A minibinder against CyaY from Bordetella bronchiseptica

Our target was CyaY, an iron-sulfur cluster assembly protein from Bordetella bronchiseptica. The site lay across a face of its beta sheet, bordered by loops and a short helical stretch.

The target sequence was: MTETEFLALVDQVLDSIESQADDWAAGLDVDIEATRSGNVLTLVFEDGTQVVVNAQAAMQELWVAARSGGFHYRYDGQHWNDTRGGPRLPDALSQICSEAAGVPVSVRL

We began with this 75-residue helical minibinder: SARQAVLDDFADVPFIRQVAFNALTLYDVRGGTEEGLRAALAEVDDVHRRQGGRFDREFDELRRLLPELARARAQ

Predicted structure:
């Protein structure tokens, strides 16, 4: 996959996460602010907890920074897999964002 | 800001600048603690190992600068 193709995929994924976070804020009455700057998406939750999703094009990975740690995901043509064998990106973000929001939320990609 | 000025020093090595940005972000997200700094340095080490020997000088420089960059407050 070329860098241009990778960044286009990232743009779609980050747009989707941002849209879902906006829906949570509206539908679940939780205080979440989503801010996008290029390939960086930042979610700020009511208690100030942040979740940041960023692209690393040279490695063709998405990086997630959360209170619980830093996580790396690679796309295999179907799924974003954790490079260390943990939960895939949607499940990982669902857990991370649910903890930060204080209510169950779900990420689908 | 002081962080941005140092990150601009890596302008000729965008990959290293991105690694630095991600490591500092992780430090901040984890609350700016000494454990968070250790996690940020481990992140840099993990990425460096995955390069198969490339960018050794640049990663060494980033590792040397990261503690001061982390402790500098984001503006």
């Amino acid at each position: 996959m070329t860098e241009t193709e990778f960044l286009a995929l990232v743009d779609q994924v980050l747009d989707s996460i941002e849209s879902q976070a906006d829906d949570w804020a509206a539908g679940l009455d939780v205080d979440i602010e989503a801010t996008r700057s290029g390939n960086v998406l930042t979610l700020v939750f009511e208690d100030g907890t942040q979740v940041v999703v960023n692209a690393q094009a040279a490695m063709q990975e998405l990086w997630v920074a959360a209170r619980s740690g830093g996580f790396h995901y690679r796309y295999d043509g179907q799924h974003w897999n954790d490079t260390r064998g943990g939960p895939r990106l949607p499940d990982a973000l669902s857990q991370i964002c649910s903890e930060a929001a204080g209510v169950p939320v779900s990420v689908r990609l | 800001s002081a962080r941005q000025a140092v990150l601009d020093d890596f302008a000729d090595v965008p990959f290293i600048r991105q690694v630095a940005f991600n490591a500092l972000t992780l430090y901040d997200v984890r609350g700016g603690t000494e454990e968070g700094l250790r996690a940020a340095l481990a992140e840099v080490d993990d990425v460096h190992r995955r390069q198969g020997g490339r960018f050794d000088r640049e990663f060494d420089e980033l590792r040397r600068l990261l503690p001061e960059l982390a402790r500098a407050r984001a503006q």

The binder's second helix ran across the target's V40, V52, N54, W63 and A65, while its third helix met a more charged region around the target's E61, H72, R74 and R84. Every structure and outcome I describe was computed, and none was confirmed by experiment. Each mutant was built from the best design so far, which I call the reference, and then compared with it.

Mutant 1. The D9A and Q18N variant was built from the starting design, and it was predicted to be the stronger binder. On helix 2, Q18 had simply rested against the target's Q56. The shorter asparagine kept that contact and added hydrogen bonds to the target's N54 and the backbone of A55, suggesting that its amide was better placed. Position 9, on helix 1, made no lasting contact, though its contribution could not be separated. Both swaps were carried forward.

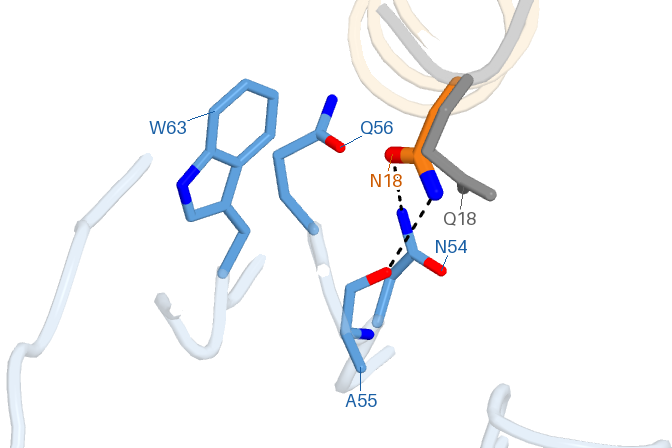
Q18N is shown with the old side chain in gray, the new one in orange, and the target's N54, A55, Q56 and W63 in blue. The close-ups each come from a single predicted structure, whose polar contacts are dashed; the text goes by what most predictions agree on, which may be fewer bonds.

Mutant 2. With F21R and V47L, the modelled association seemed to deteriorate. The ring of F21, on helix 2, had covered the target's V40 and N54, whereas arginine found no stable partner, and the binder's N18 lost its new hydrogen bonds. On helix 3, leucine kept valine's contacts with the target's M59 and W63 and added H72. Losing the ring looked the likelier cause, and the reference stayed.

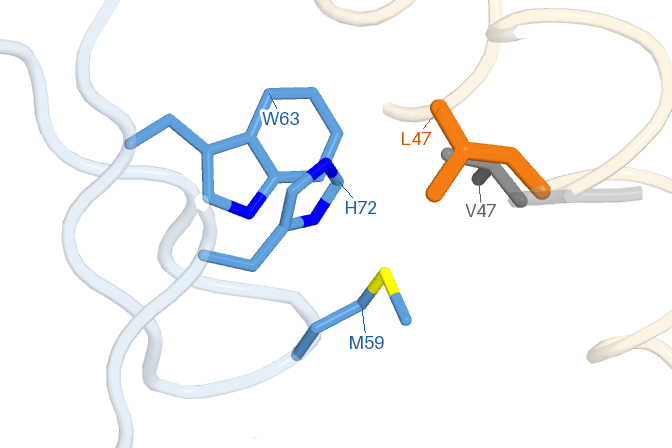
V47L is shown beside the target's M59, W63 and H72.

Mutant 3. For E43Q and R50F, predicted binding worsened greatly. Both swaps removed charges from helix 3. Glutamine still hydrogen-bonded to the target's H72 but gave up the salt bridge to R84. Phenylalanine lost arginine's salt bridge to the target's E61 and its hydrogen bond to H72, and only grazed M59. This region appeared to favor complementary charges, and neither swap was kept.

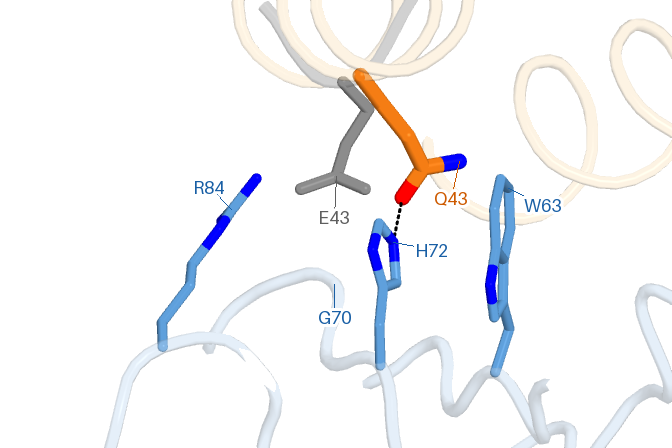
E43Q appears among the target's W63, G70, H72 and R84.

Mutant 4. With D28E and R30V in place, the binder plausibly bound better, according to the prediction. Late in helix 2, R30 had hydrogen-bonded to the target's backbone at R67 and S68, while valine merely brushed A66 and R67. Position 28 had no steady partner in either form. The contacts did not explain the gain, but this mutant became the reference.

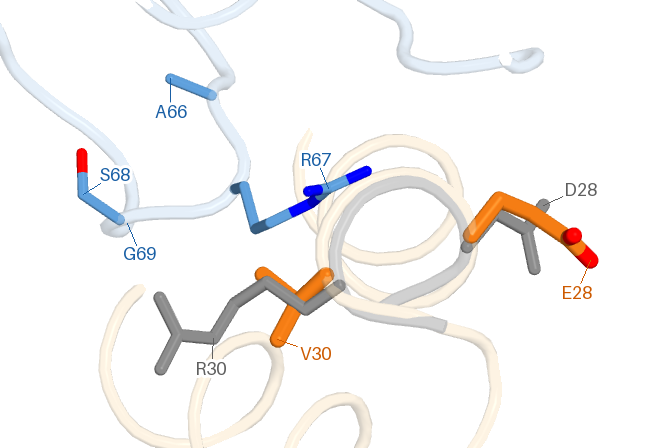
R30V and D28E are shown with the target's A66, R67, S68 and G69.

Mutant 5. Following V19Y and N22Y, the binder was expected to bind far more weakly. Both helix 2 tyrosines gained contacts: Y19 lay against the target's Q56, M59 and W63, and Y22 bonded to its backbone at V64 and F71. However, N22's hydrogen bond to the target's N54 disappeared, as did N18's bonds to N54 and A55. The large rings may have displaced a close polar fit, and both were discarded.

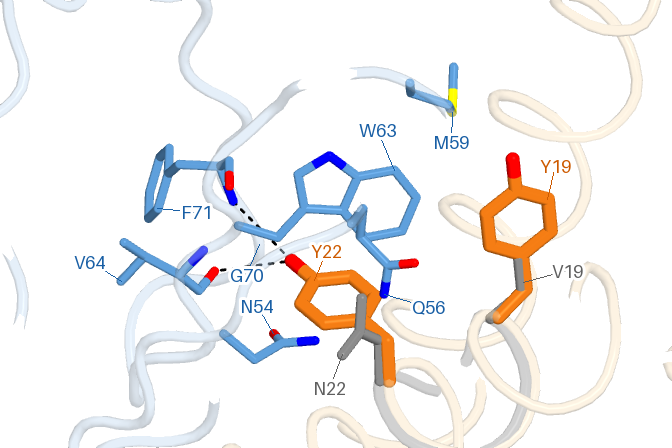
N22Y and V19Y appear with target residues including N54, Q56, W63, V64 and F71.

Mutant 6. Built from the reference, the T33D and L69F variant came out as the stronger predicted binder. Position 33 sat in a binder loop and position 69 in helix 4, and neither held a contact with the target before or after. An effect on the binder's own fold was possible, but the contacts offered no explanation. Both swaps joined the reference.

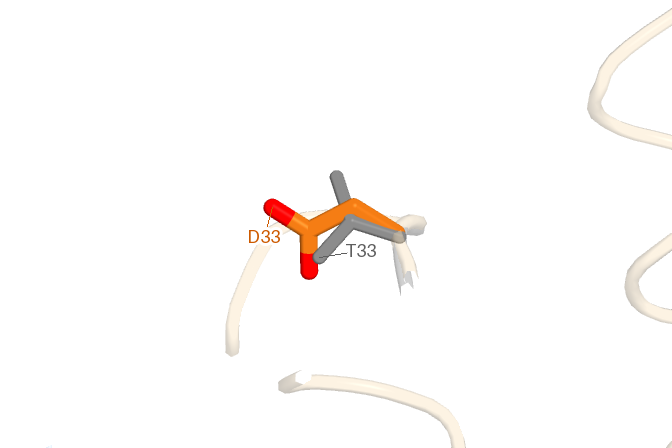
T33D is shown with no target residue near enough to draw.

Mutant 7. With L26Y and E35A, the computed association seemed to deteriorate sharply. L26, on helix 2, had nestled against the target's W63, A65, G69 and G70. Tyrosine retained only A65 and G70, and the binder's N22 and E43 lost hydrogen bonds to the target's N54 and W63, respectively. Its long, rigid side chain probably fitted this surface poorly. Position 35, on helix 3, stayed out of contact. The reference stood.

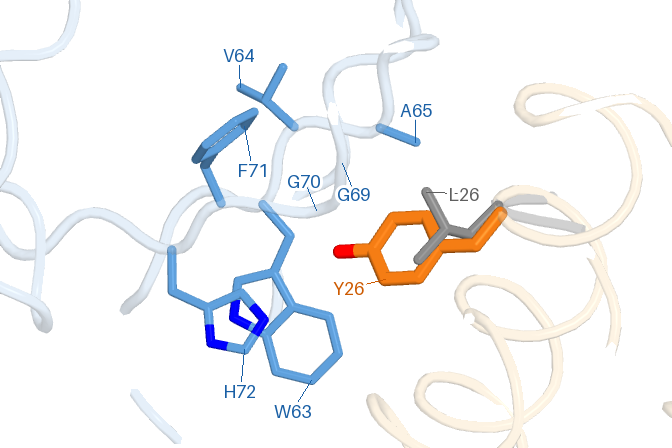
L26Y is shown against target residues including W63, A65, G69 and G70.

Mutant 8. Turning to F21N and R50D, we found that predicted binding worsened. Asparagine lost the ring's contact with the target's V40 and scarcely reached N54, while the binder's N18 again let go of N54 and A55. Aspartate left the target's M59 and E61 and paired with R84 instead. That new salt bridge apparently could not offset the losses, and the mutant was set aside.

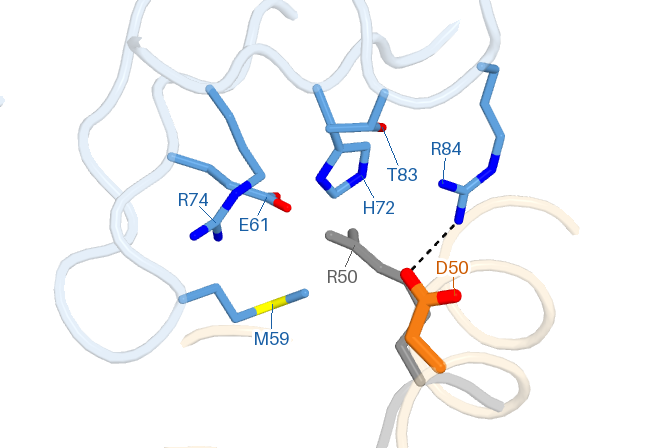
R50D appears with target residues including M59, E61, R74 and R84.

Mutant 9. With F21L and V47F in place, the modelled binder plausibly bound far worse. Leucine, although hydrophobic, lost the contacts with the target's V40 and N54, and the binder's N18 lost its hydrogen bonds. F47 reached beyond the target's M59 to Q56 and H72, perhaps crowding the interface. Arginine, asparagine and leucine at 21 had all accompanied disruption at N18, suggesting that the ring supported its neighbor. We kept the reference.

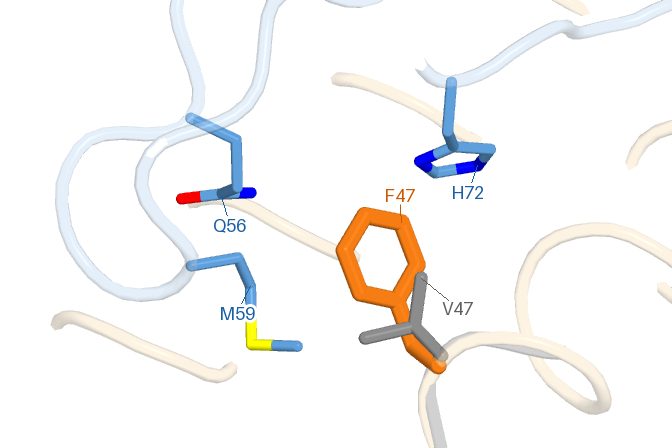
V47F is shown beside the target's Q56, M59 and H72.

Mutant 10. Following N22E and R50Y, the binder was predicted to bind much more weakly. Glutamate stayed against the target's W63 but lost asparagine's hydrogen bond to N54, and the binder's N18 lost its bonds to N54 and A55. Tyrosine leaned on the target's R84, abandoning M59 and the E61 salt bridge. Either helix could have accounted for the decline, and neither swap survived.

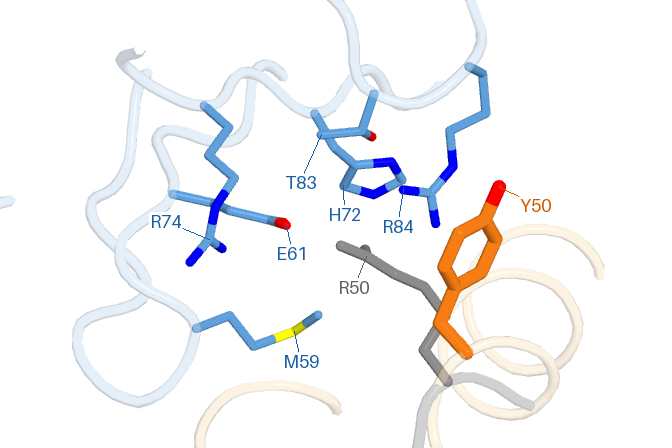
R50Y is drawn with target residues including M59, E61 and R84.

Mutant 11. The L26W and V47H variant was, by prediction, much the weaker binder. Tryptophan preserved leucine's partners and added a hydrogen bond to the backbone of the target's A66, but the binder's T25 lost W63 and its N18 lost A55. Histidine replaced valine's packing on the target's M59 with glancing contacts there and at Q56 and H72. Added bulk at either position may have unseated the helices. The reference remained.

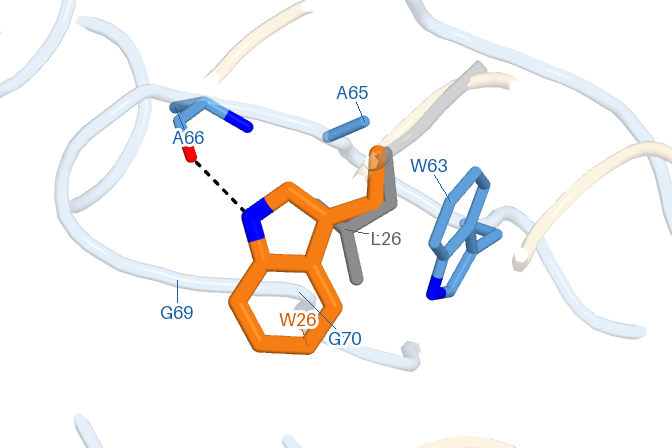
L26W appears against the target's W63, A65, A66, G69 and G70.

Mutant 12. With T25W and D46Y, the predicted association seemed to weaken. On helix 2, threonine had touched the target's V52 and W63, whereas the much larger tryptophan touched only V52. On helix 3, tyrosine traded aspartate's salt bridge to the target's R84 for packing against H72 and R84 and a hydrogen bond to T83. The smaller residues appeared the better pair and were retained.

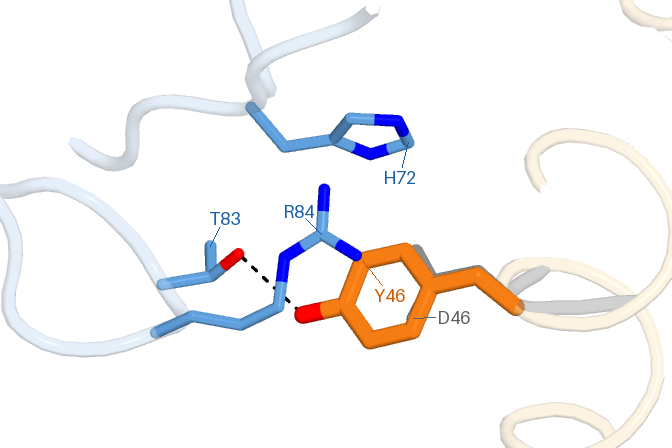
D46Y is shown with the target's H72, T83 and R84.

Mutant 13. The consequence of V30A and D46E was poorer computed binding. Alanine still skimmed the target's A66 and R67 but no longer reached G69. Glutamate kept aspartate's charge yet lost the salt bridge to the target's R84, making only faint contact there and at H72. Side-chain length may therefore have mattered as well as charge. Both swaps were dropped.

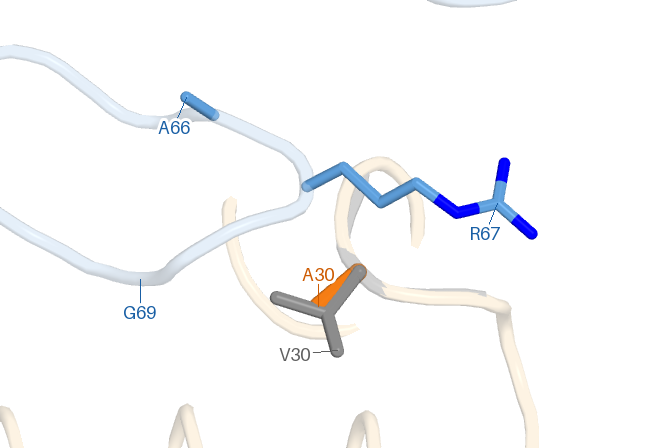
V30A appears beside the target's A66, R67 and G69.

Mutant 14. With V30Q and E43I in place, the binder plausibly bound much worse, as modelled. Glutamine regained a hydrogen bond to the backbone of the target's R67. Isoleucine stayed against the target's H72 but could not accept the hydrogen bonds that glutamate had made with W63 and H72, and the binder's T25 and L26 also slipped off W63. Losing the carboxylate seemed the likelier cause, and the reference held.

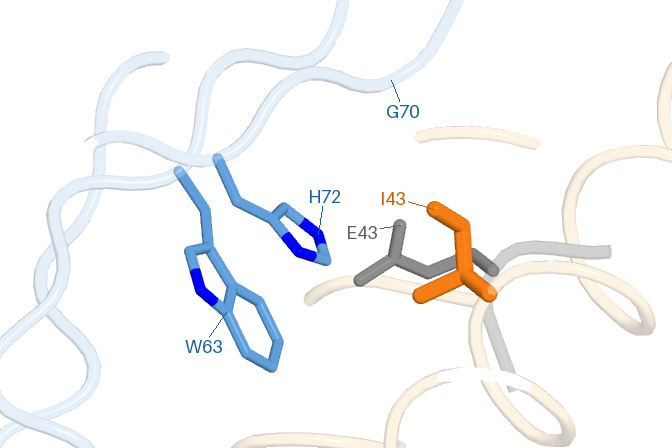
E43I is drawn with the target's W63, G70 and H72.

Mutant 15. Following T25M and R50K, the binder was expected to bind more weakly. Methionine lost the target's W63 and hardly met V52, and the binder's N22 lost its bond to N54. Lysine kept the positive charge and the contact with the target's M59, but made no salt bridge to E61, possibly because it lacked arginine's reach and broad, flat tip. The reference was unchanged.

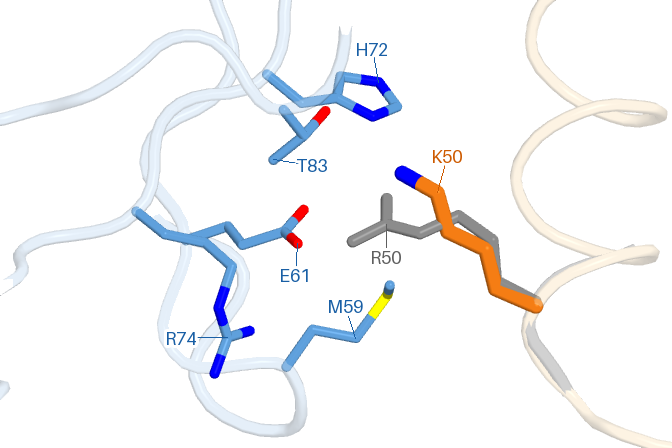
R50K is shown among the target's M59, E61, H72, R74 and T83.

Mutant 16. The F15I and N18D variant was the weaker predicted binder. Early in helix 2, isoleucine kept phenylalanine's contacts with the target's A58 and M59. Aspartate, however, lost asparagine's hydrogen bonds to the target's N54, A55 and Q56. Although similar in shape, it lacked the amide's hydrogen-bond donor, which may explain the decline. Neither swap was adopted.

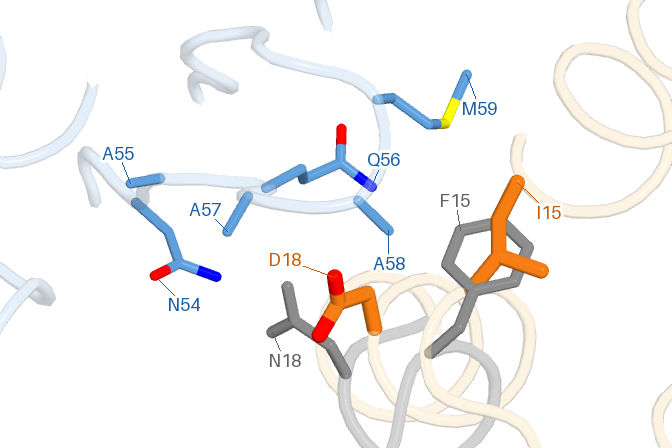
N18D and F15I appear with the target's residues N54 through M59.

Mutant 17. With S1D and A5R, the modelled association seemed to hold. Position 1, at the binder's amino terminus, and position 5, in helix 1, had no lasting target contact in either form. That was consistent with the lack of a clear change, and the reference stayed.

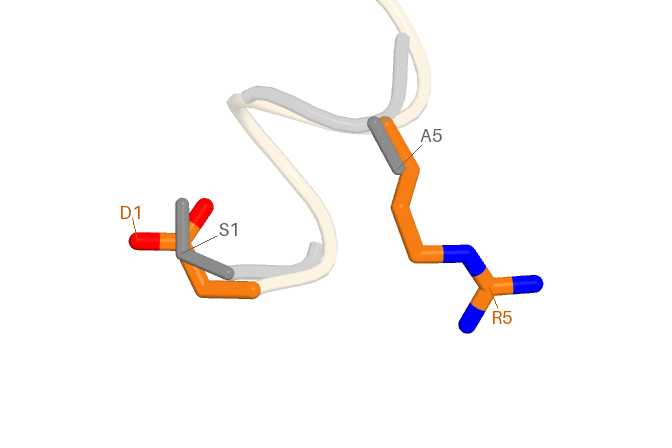
S1D and A5R are shown with no target residue close enough to draw.

The best design overall was therefore mutant 6, which carried D9A, Q18N, D28E, R30V, T33D and L69F. It was predicted to bind far better than the starting design, with a confidently modelled interface.

Its sequence was: SARQAVLDAFADVPFIRNVAFNALTLYEVVGGDEEGLRAALAEVDDVHRRQGGRFDREFDELRRLLPEFARARAQ

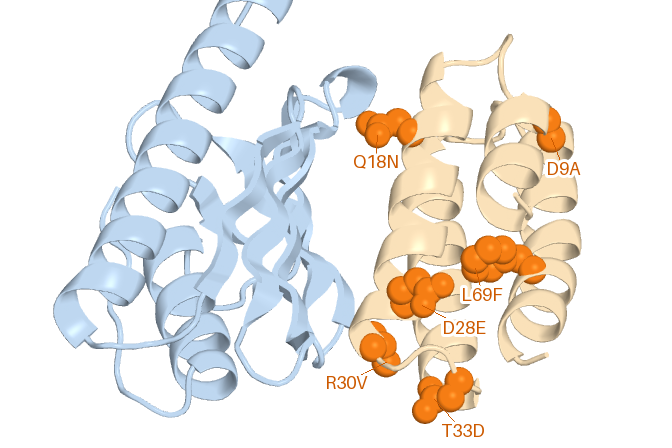
The final complex is shown with the target in pale blue, the binder in pale orange, and side chains that differ from the start as orange spheres.

So what did this target want from a binder? Because the swaps came in pairs, preferences at single positions remained inferences. On helix 2, the predictions favored short, neutral amides at 18 and 22, both bonding to the target's N54, with N18 also reaching A55 and Q56. They favored phenylalanine at 21 over the target's V40, a compact threonine at 25 against V52 and W63, and leucine at 26 on the patch formed by W63, A65, G69 and G70. The binder's F15 and V29 supplied hydrophobic packing at either end, and valine sufficed at 30.

On helix 3, the predictions favored glutamate at 43 for the target's W63 and H72, aspartate at 46 for R84, a small hydrophobic residue at 47 for M59, and arginine at 50 for E61. They disfavored mutants that removed these charges, replaced the ring at 21, or put large aromatics at 19, 22, 25, 26 or 47, even when new contacts appeared. Substitutes of the same charge also lost the salt bridges at 46 and 50, so the predictions favored matching each side chain's length and shape to its partner, as well as its chemistry.